# Mutating a nanobody against a Cryobacterium cupin

The starting design was a nanobody (VHH) lying across several strands and adjoining loops of its target, a cupin domain-containing protein from Cryobacterium. Nothing was tested in the lab: all structures and outcomes here are model predictions.

Target sequence: METSVGPTTFIPDIIDGTVVEPGRIHHTKVLSSPGVRVVVLTFEAGHILQEHNAPKVLLMQALAGRLLVSANGAVHELTPGALLRLDANVPHSVEAFEESRLMLTLIG

Starting nanobody: QVQLQESGGGLEQPGGSLRLSCATSGVTSNIYTVGWYRQAPGKQRELVATFVRGRYKYYADFVEGRFTISRDNAKNTVYLQMNGLRPEDTAVYYCHAKEKIRDTAGAREYWGQGTQVTVSS

Predicted complex (target, then binder):
């Protein structure tokens, strides 16, 4: 994880350094700076992230793979190119259909 | 132990309808999804429709409003109502369930034996 100490932070490859962990969803801390945190969750096929919420606005994007996100009464499929925004404290759960990298951006 | 048994497949004409049934037994509170996949010859199994956490419904984009998933808890049965059938819906349809494994991210999967749906003129 890089804690930013200057006005800019550049990470040339977020996926490099992510790890597939059998039986667990691996959390890679990518960036932590005032008002913005970025974490990548790495899933094996079939992994389920049980219901969570975050005290911050959350953007969810797949960098790779395919996931279903259940939140606020709806189910959304995330593949590269899709974006889901959740207000703070919105409960959500996630299921991966294949090996996936889910980028979470927490704002606030 | 979760057991799944499909029925209701058959031969239909384009535009026709079928209702698939999945009798379930051994279902626990740890079931994350229960639904339907299909596999056409030479293709991978693909998700058609599923219940998520016993209450949310998901449909694949190719369904295009033609199929409806439902359940009858008194009969322990999950249904797939298939309307507006097309030749590309020809496949073996499988009932499928995922059971969340406690204290891991993993899940246990259960598959029925499958029921053939054939759509041809």
């Amino acid at each position: 994880m890089e804690t930013s100490v200057g006005p800019t932070t550049f990470i040339p490859d977020i996926i490099d350094g992510t790890v597939v962990e059998p039986g667990r969803i691996h959390h890679t801390k990518v960036l932590s700076s005032p008002g913005v945190r970025v974490v990548v969750l790495t899933f094996e096929a079939g992994h389920i992230l049980q219901e969570h919420n975050a005290p911050k606005v959350l953007l969810m994007q797949a960098l790779a793979g395919r996931l279903l996100v259940s939140a606020n009464g709806a189910v959304h499929e995330l593949t590269p190119g899709a974006l889901l925004r959740l207000d703070a404290n919105v409960p959500h759960s996630v299921e991966a259909f294949e090996e996936s990298r889910l980028m979470l951006t927490l704002i606030g | 132990q979760v057991q799944l048994q499909e029925s209701g497949g058959g031969l239909e004409q384009p535009g026709g309808s079928l209702r698939l049934s999945c009798a379930t037994s051994g279902v626990t509170s740890n079931i994350y999804t229960v639904g339907w996949y299909r596999q056409a010859p030479g293709k991978q199994r693909e998700l058609v429709a599923t219940f998520v956490r016993g209450r949310y419904k998901y449909y694949a984009d190719f369904v295009e409003g033609r199929f409806t998933i439902s359940r009858d808890n008194a009969k322990n049965t999950v249904y797939l109502q298939m309307n507006g059938l097309r030749p590309e819906d020809t496949a073996v349809y499988y009932c499928h369930a995922k059971e969340k494994i406690r204290d891991t991210a993993g899940a246990r999967e259960y598959w029925g034996q499958g029921t053939q749906v054939t759509v041809s003129s």

Numbering is sequential along each chain, not an antibody scheme. In CDR1, Tyr32 rested against target Ile48 and Glu95. In CDR2, Val52 and Tyr58 met target Val75, while Arg53 paired with target Glu51. In CDR3, Lys98 formed a salt bridge with target Glu95, and Ala105 made backbone hydrogen bonds to target Gly23 and Ile48. Framework Leu47 touched target Phe97.

Each variant was built on and compared with the best design so far, called the template.

## Y32R

Y32R ranked far lower than the starting design. Tyrosine had contacted target Ile48 and Glu95 and hydrogen-bonded to Ser93, whereas the arginine variant could not be placed reliably. A flexible, charged chain was probably a poor substitute for the ring.

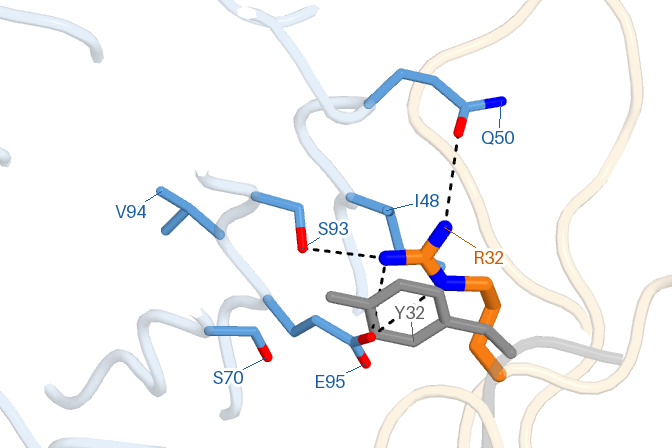
Y32R near target Ile48, Ser93 and Glu95, with the old side chain gray, the new one orange and target residues blue. The close-ups each come from a single predicted structure, whose polar contacts are dashed; the text follows the consensus of the predictions, so the two can differ.

## Y58V

Y58V was predicted to be very harmful. Tyrosine had spanned target Leu68, Val75 and Glu77, and without it no convincing complex emerged. Valine is hydrophobic but was probably too short to cover this patch.

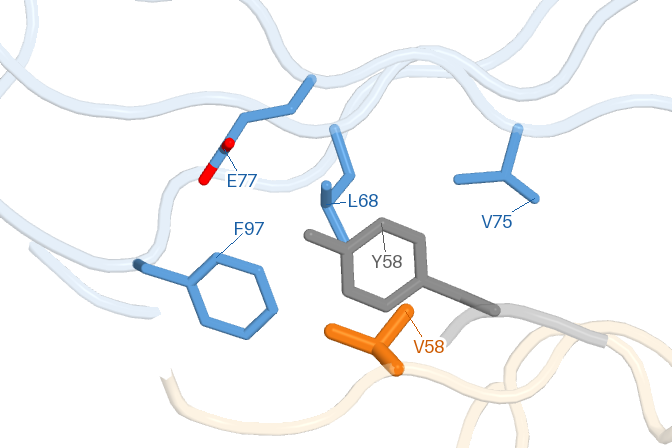
Y58V beside target Leu68, Val75 and Glu77.

## R53H

R53H came out ahead in the prediction and became the template. The salt bridge to target Glu51 gave way to packing and a hydrogen bond with target Ser93. A compact polar ring may have fitted here better than the long arginine.

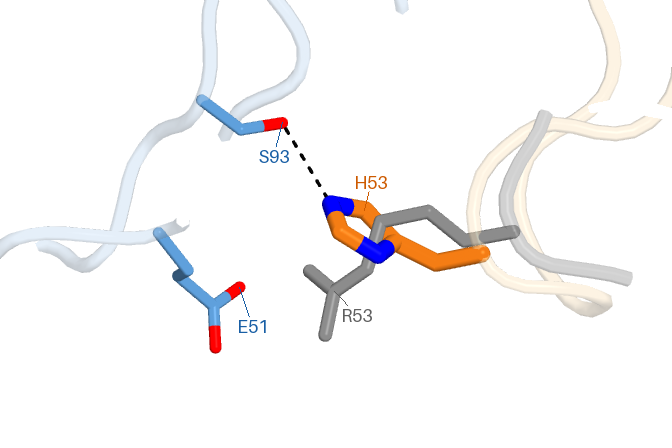
R53H with target Glu51 and Ser93.

## A105P

A105P was predicted to be harmless but no improvement, and was not kept. Proline has no backbone NH, and the hydrogen bond to target Gly23 became a packing contact, while the bond to Ile48 survived. Elsewhere, binder Lys98 gained a hydrogen bond to the backbone of target Gly46, and binder Tyr56 lost contact with target Ser70. These changes may have cancelled out.

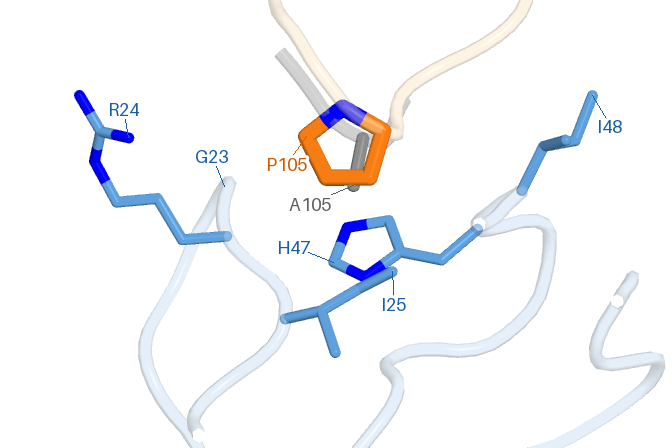
A105P among target Gly23, Arg24, Ile25, His47 and Ile48.

## K98Q

By the model, K98Q was much less likely to bind. Lysine had lain against target Ile48 and formed a salt bridge with Glu95; the variant had no dependable placement. Glutamine is neutral, so the missing charge pair was a likely cause.

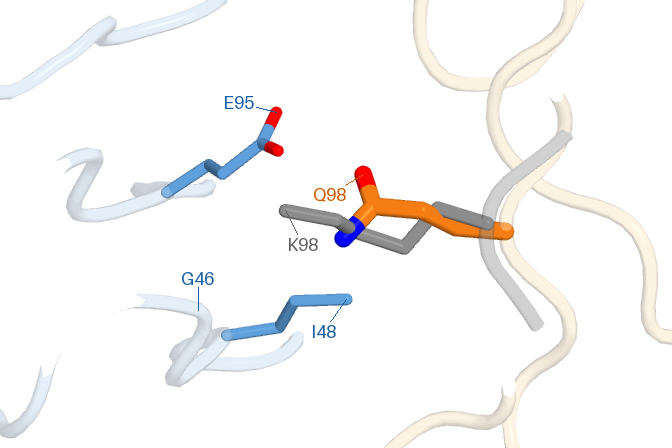
K98Q overlaid on the template's pose, near target Gly46, Ile48 and Glu95.

## Y32D

Y32D fell far behind in the prediction. The ring had touched target Ile48, Ser93 and Glu95, and the model could not settle on a complex without it. Aspartate offers little nonpolar surface and may also have been repelled by Glu95.

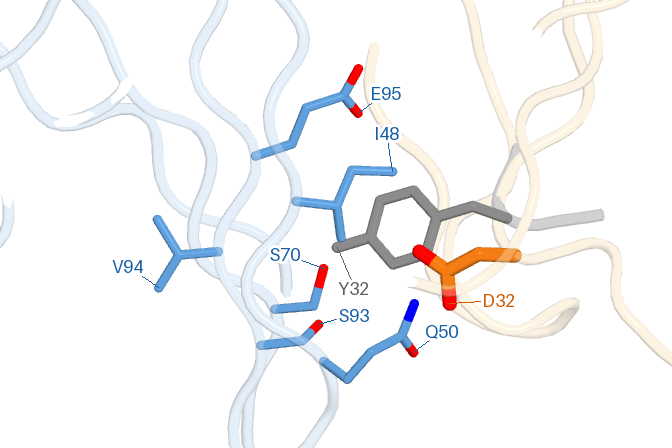
Y32D facing target Ile48, Ser93 and Glu95.

## Y58A

Y58A ranked far lower. Removing the ring that covered target Leu68 and Val75 again left the binding mode uncertain. Together with the valine result, this suggested that the hydrophobic patch needed a large side chain.

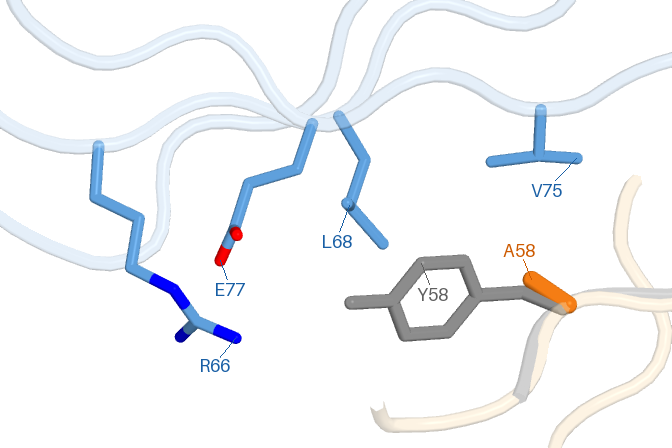
Y58A overlaid on the template's pose, near target Leu68, Val75 and Glu77.

## V52I

V52I was predicted to be helpful and joined R53H in the template. Valine had only grazed target Ser70 and Val75, whereas isoleucine sat against Val75, its extra carbon plausibly filling a gap. Binder Tyr56 also gained contacts with target Ala71 and Ala74, although binder Tyr32 and Lys98 lost packing against target Ser93 and Ile48, respectively.

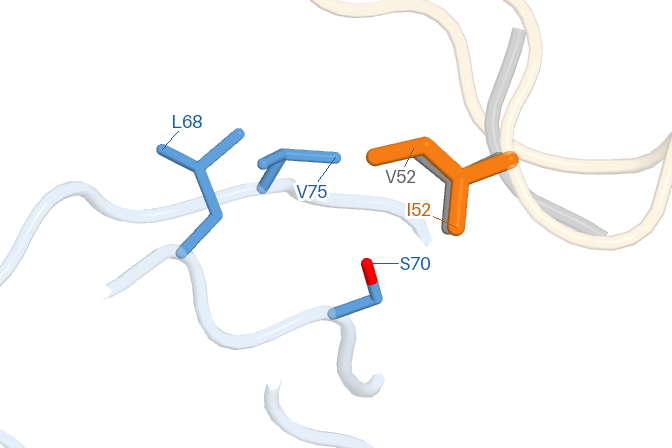
V52I beside target Leu68, Ser70 and Val75.

## T104D+A105Y

T104D+A105Y came out far behind in the prediction. Binder position 104 stayed at the fringe, near target Gly23. Tyr105 kept its contacts with target Ile25 and Ile48 and reached Leu49, but lost Arg24, His47 and the hydrogen bond to Gly23. The ring may have been too bulky for alanine's niche, though neither mutation was tried alone.

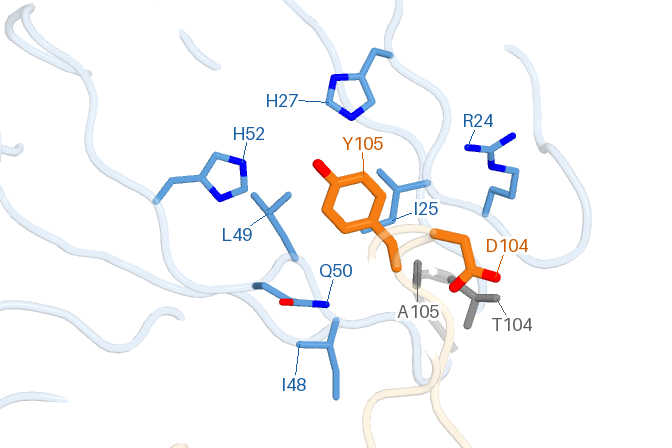
T104D+A105Y near target Arg24, Ile25, Ile48 and Leu49.

## A105V

The model rated A105V as very harmful. Valine still met target Arg24, Ile25 and His47 and kept the backbone bond to Ile48, but lost the one to Gly23. Proline had lost that bond harmlessly while packing against Gly23, so valine may have suffered from gaining nothing in return.

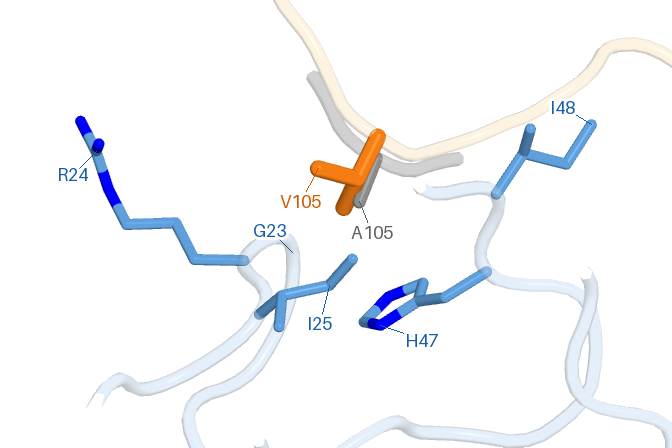
A105V among target Gly23, Arg24, Ile25, His47 and Ile48.

## Y32W+A105P

Y32W+A105P ranked higher, and both mutations were carried forward. Tryptophan lay against target Ile48 and Ser93, and hydrogen-bonded to Glu95 where tyrosine had bonded to Ser93. Proline again traded the bond to target Gly23 for packing, and binder His53 loosened its contact with target Ser93.

Proline alone had been neutral on an earlier template, which hinted at a benefit from the larger ring and its NH donor. Y32W was never isolated, however, so the credit went to the pair.

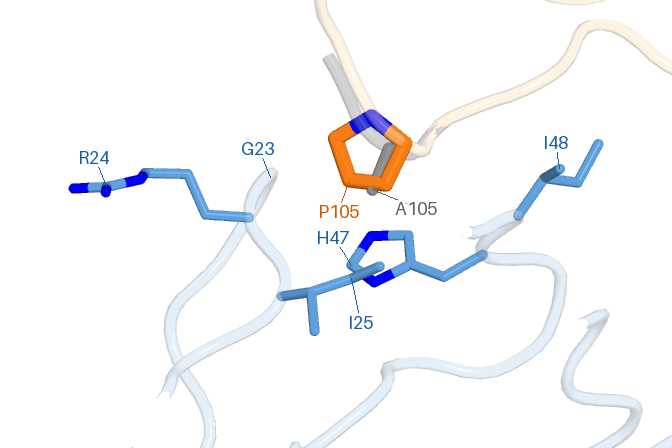
The A105P mutation of the pair, with target Gly23, Arg24, Ile25, His47 and Ile48.

## E109S

E109S ranked level with the template and was not adopted. Neither glutamate nor serine made a lasting target contact from this CDR3 position, consistent with the lack of effect.

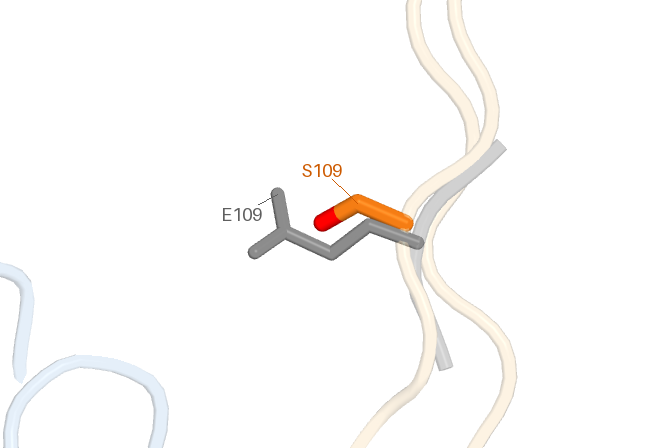
E109S, with no target residue close enough to draw.

## K100Y

K100Y made binding much less likely, by the model. Lysine had rested against target Gln50, and the tyrosine variant found no trustworthy fit. A rigid ring may have suited this polar spot poorly, though that contact hardly explained so large a drop.

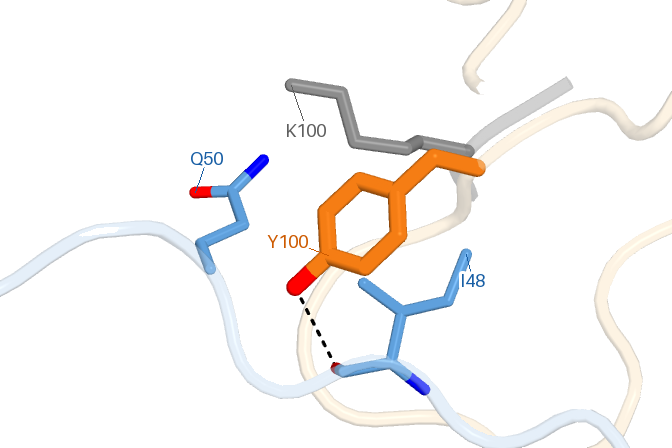
K100Y near target Ile48 and Gln50.

## Y56W+K100H

Y56W+K100H ranked far lower. Binder Tyr56 had covered the target turn from Ser70 to Val75, and binder Lys100 had met target Gln50. With both replaced, the model could not position the nanobody with confidence. Crowding at the turn, loss of the lysine or both could have been responsible.

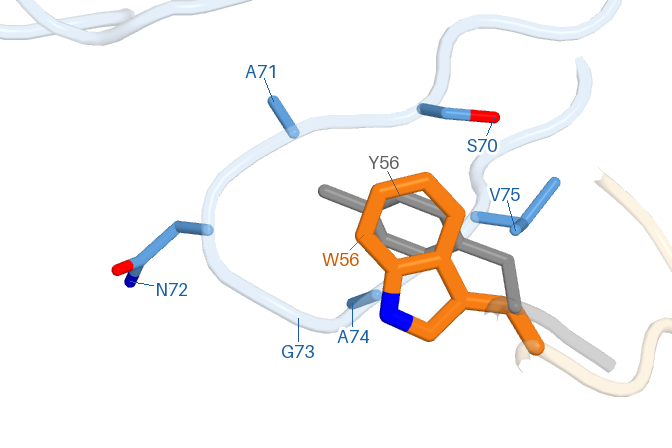
Y56W beside the target stretch from Ser70 to Val75.

## A107W

A107W was predicted to be strongly harmful. Alanine had only brushed target Gly46 and Ile48. Tryptophan pressed against Gly46, and binder Lys98 gained packing with both target residues. These added contacts did not explain the loss, but the bulk may have strained CDR3.

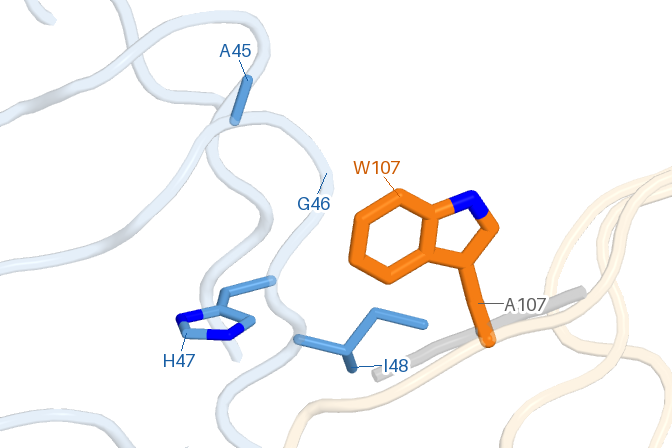
A107W near target Gly46, His47 and Ile48.

## T33S

T33S came out ahead in the prediction and entered the template. Threonine, next to Trp32 in CDR1, had made marginal contact with target Glu95, and serine made no persistent contact. The contacts left it unclear why removing a methyl group helped.

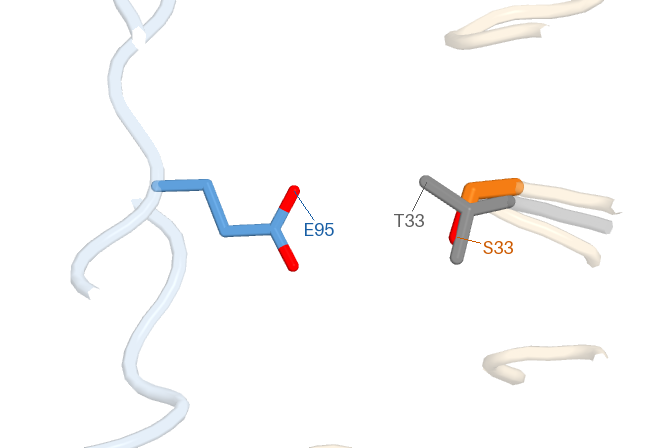
T33S near target Glu95.

## R55K+E109S

R55K+E109S was predicted to be neutral, so the template stayed unchanged. In CDR2, lysine preserved arginine's salt bridge to target Glu51, suggesting that either positive side chain could serve. Binder position 109 remained off the interface.

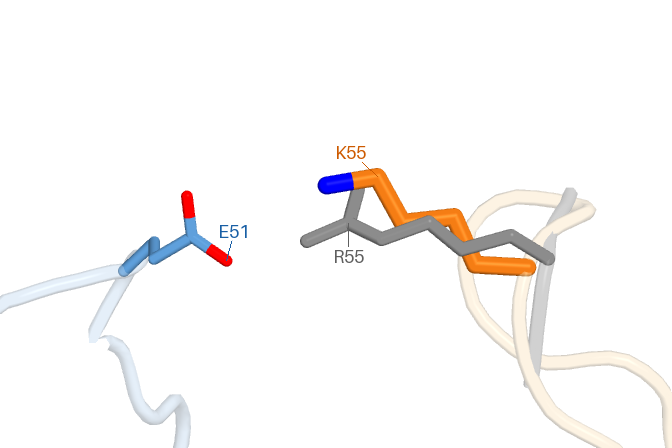
R55K with target Glu51.

## H53D+A107G+E109S

H53D+A107G+E109S ranked higher and became the template. Binder His53 had by then only skimmed target Glu51 and Ser93, and aspartate put a like charge near Glu51. Gly107 gave up a faint contact with target Ile48, and Ser109 stayed clear of the target. Binder Lys98 lost packing against target Glu95 but kept the salt bridge.

None of this explained the gain. E109S had been neutral alone, and the other two mutations were not separated.

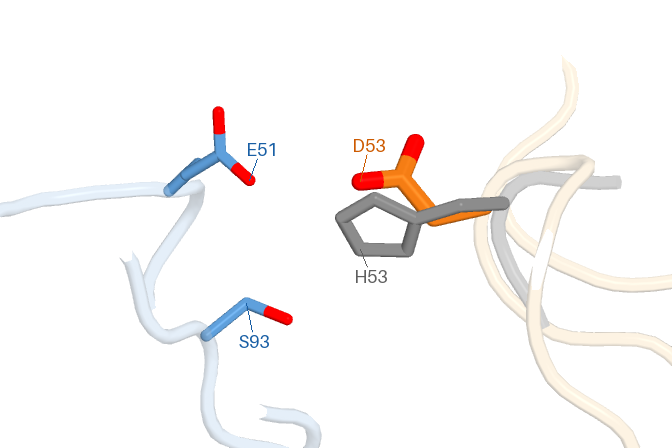
H53D near target Glu51 and Ser93.

## The resulting design

The best design carried Y32W+T33S+V52I+R53D+A105P+A107G+E109S. It ranked far higher than the start, and its interface was predicted with confidence.

Final sequence: QVQLQESGGGLEQPGGSLRLSCATSGVTSNIWSVGWYRQAPGKQRELVATFIDGRYKYYADFVEGRFTISRDNAKNTVYLQMNGLRPEDTAVYYCHAKEKIRDTPGGRSYWGQGTQVTVSS

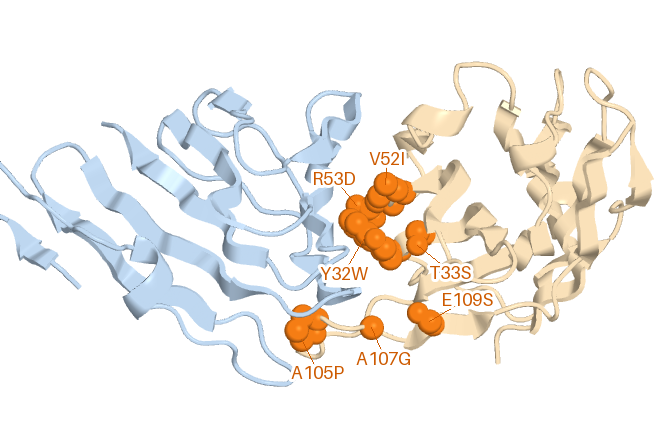
The final complex, with the target pale blue, the binder pale orange and side chains that differ from the start as orange spheres.

## What this target wants from a binder

The predictions favored an aromatic hydrogen-bond donor at binder position 32, over target Ile48, Ser93 and Glu95, with binder Lys98 supplying a positive partner for Glu95. Around target Leu68, Val75 and the adjoining turn, they favored hydrophobic cover from binder Ile52, Tyr56 and Tyr58. Binder position 105 did best as alanine or proline, staying close to target Gly23 and backbone-bonded to Ile48. Binder Lys100 was best retained, and either arginine or lysine at 55 paired with target Glu51.

The model disfavored charged replacements at binder position 32, small side chains at 58, glutamine at 98, valine at 105, tyrosine at 100 and tryptophan at 107. Tyr105, Asp104, Trp56 and His100 also fared badly, though only paired variants tested them. Small residues at 33 and 107 featured in the top-ranked design despite making no lasting contact, so extra contacts alone were a poor guide to predicted binding.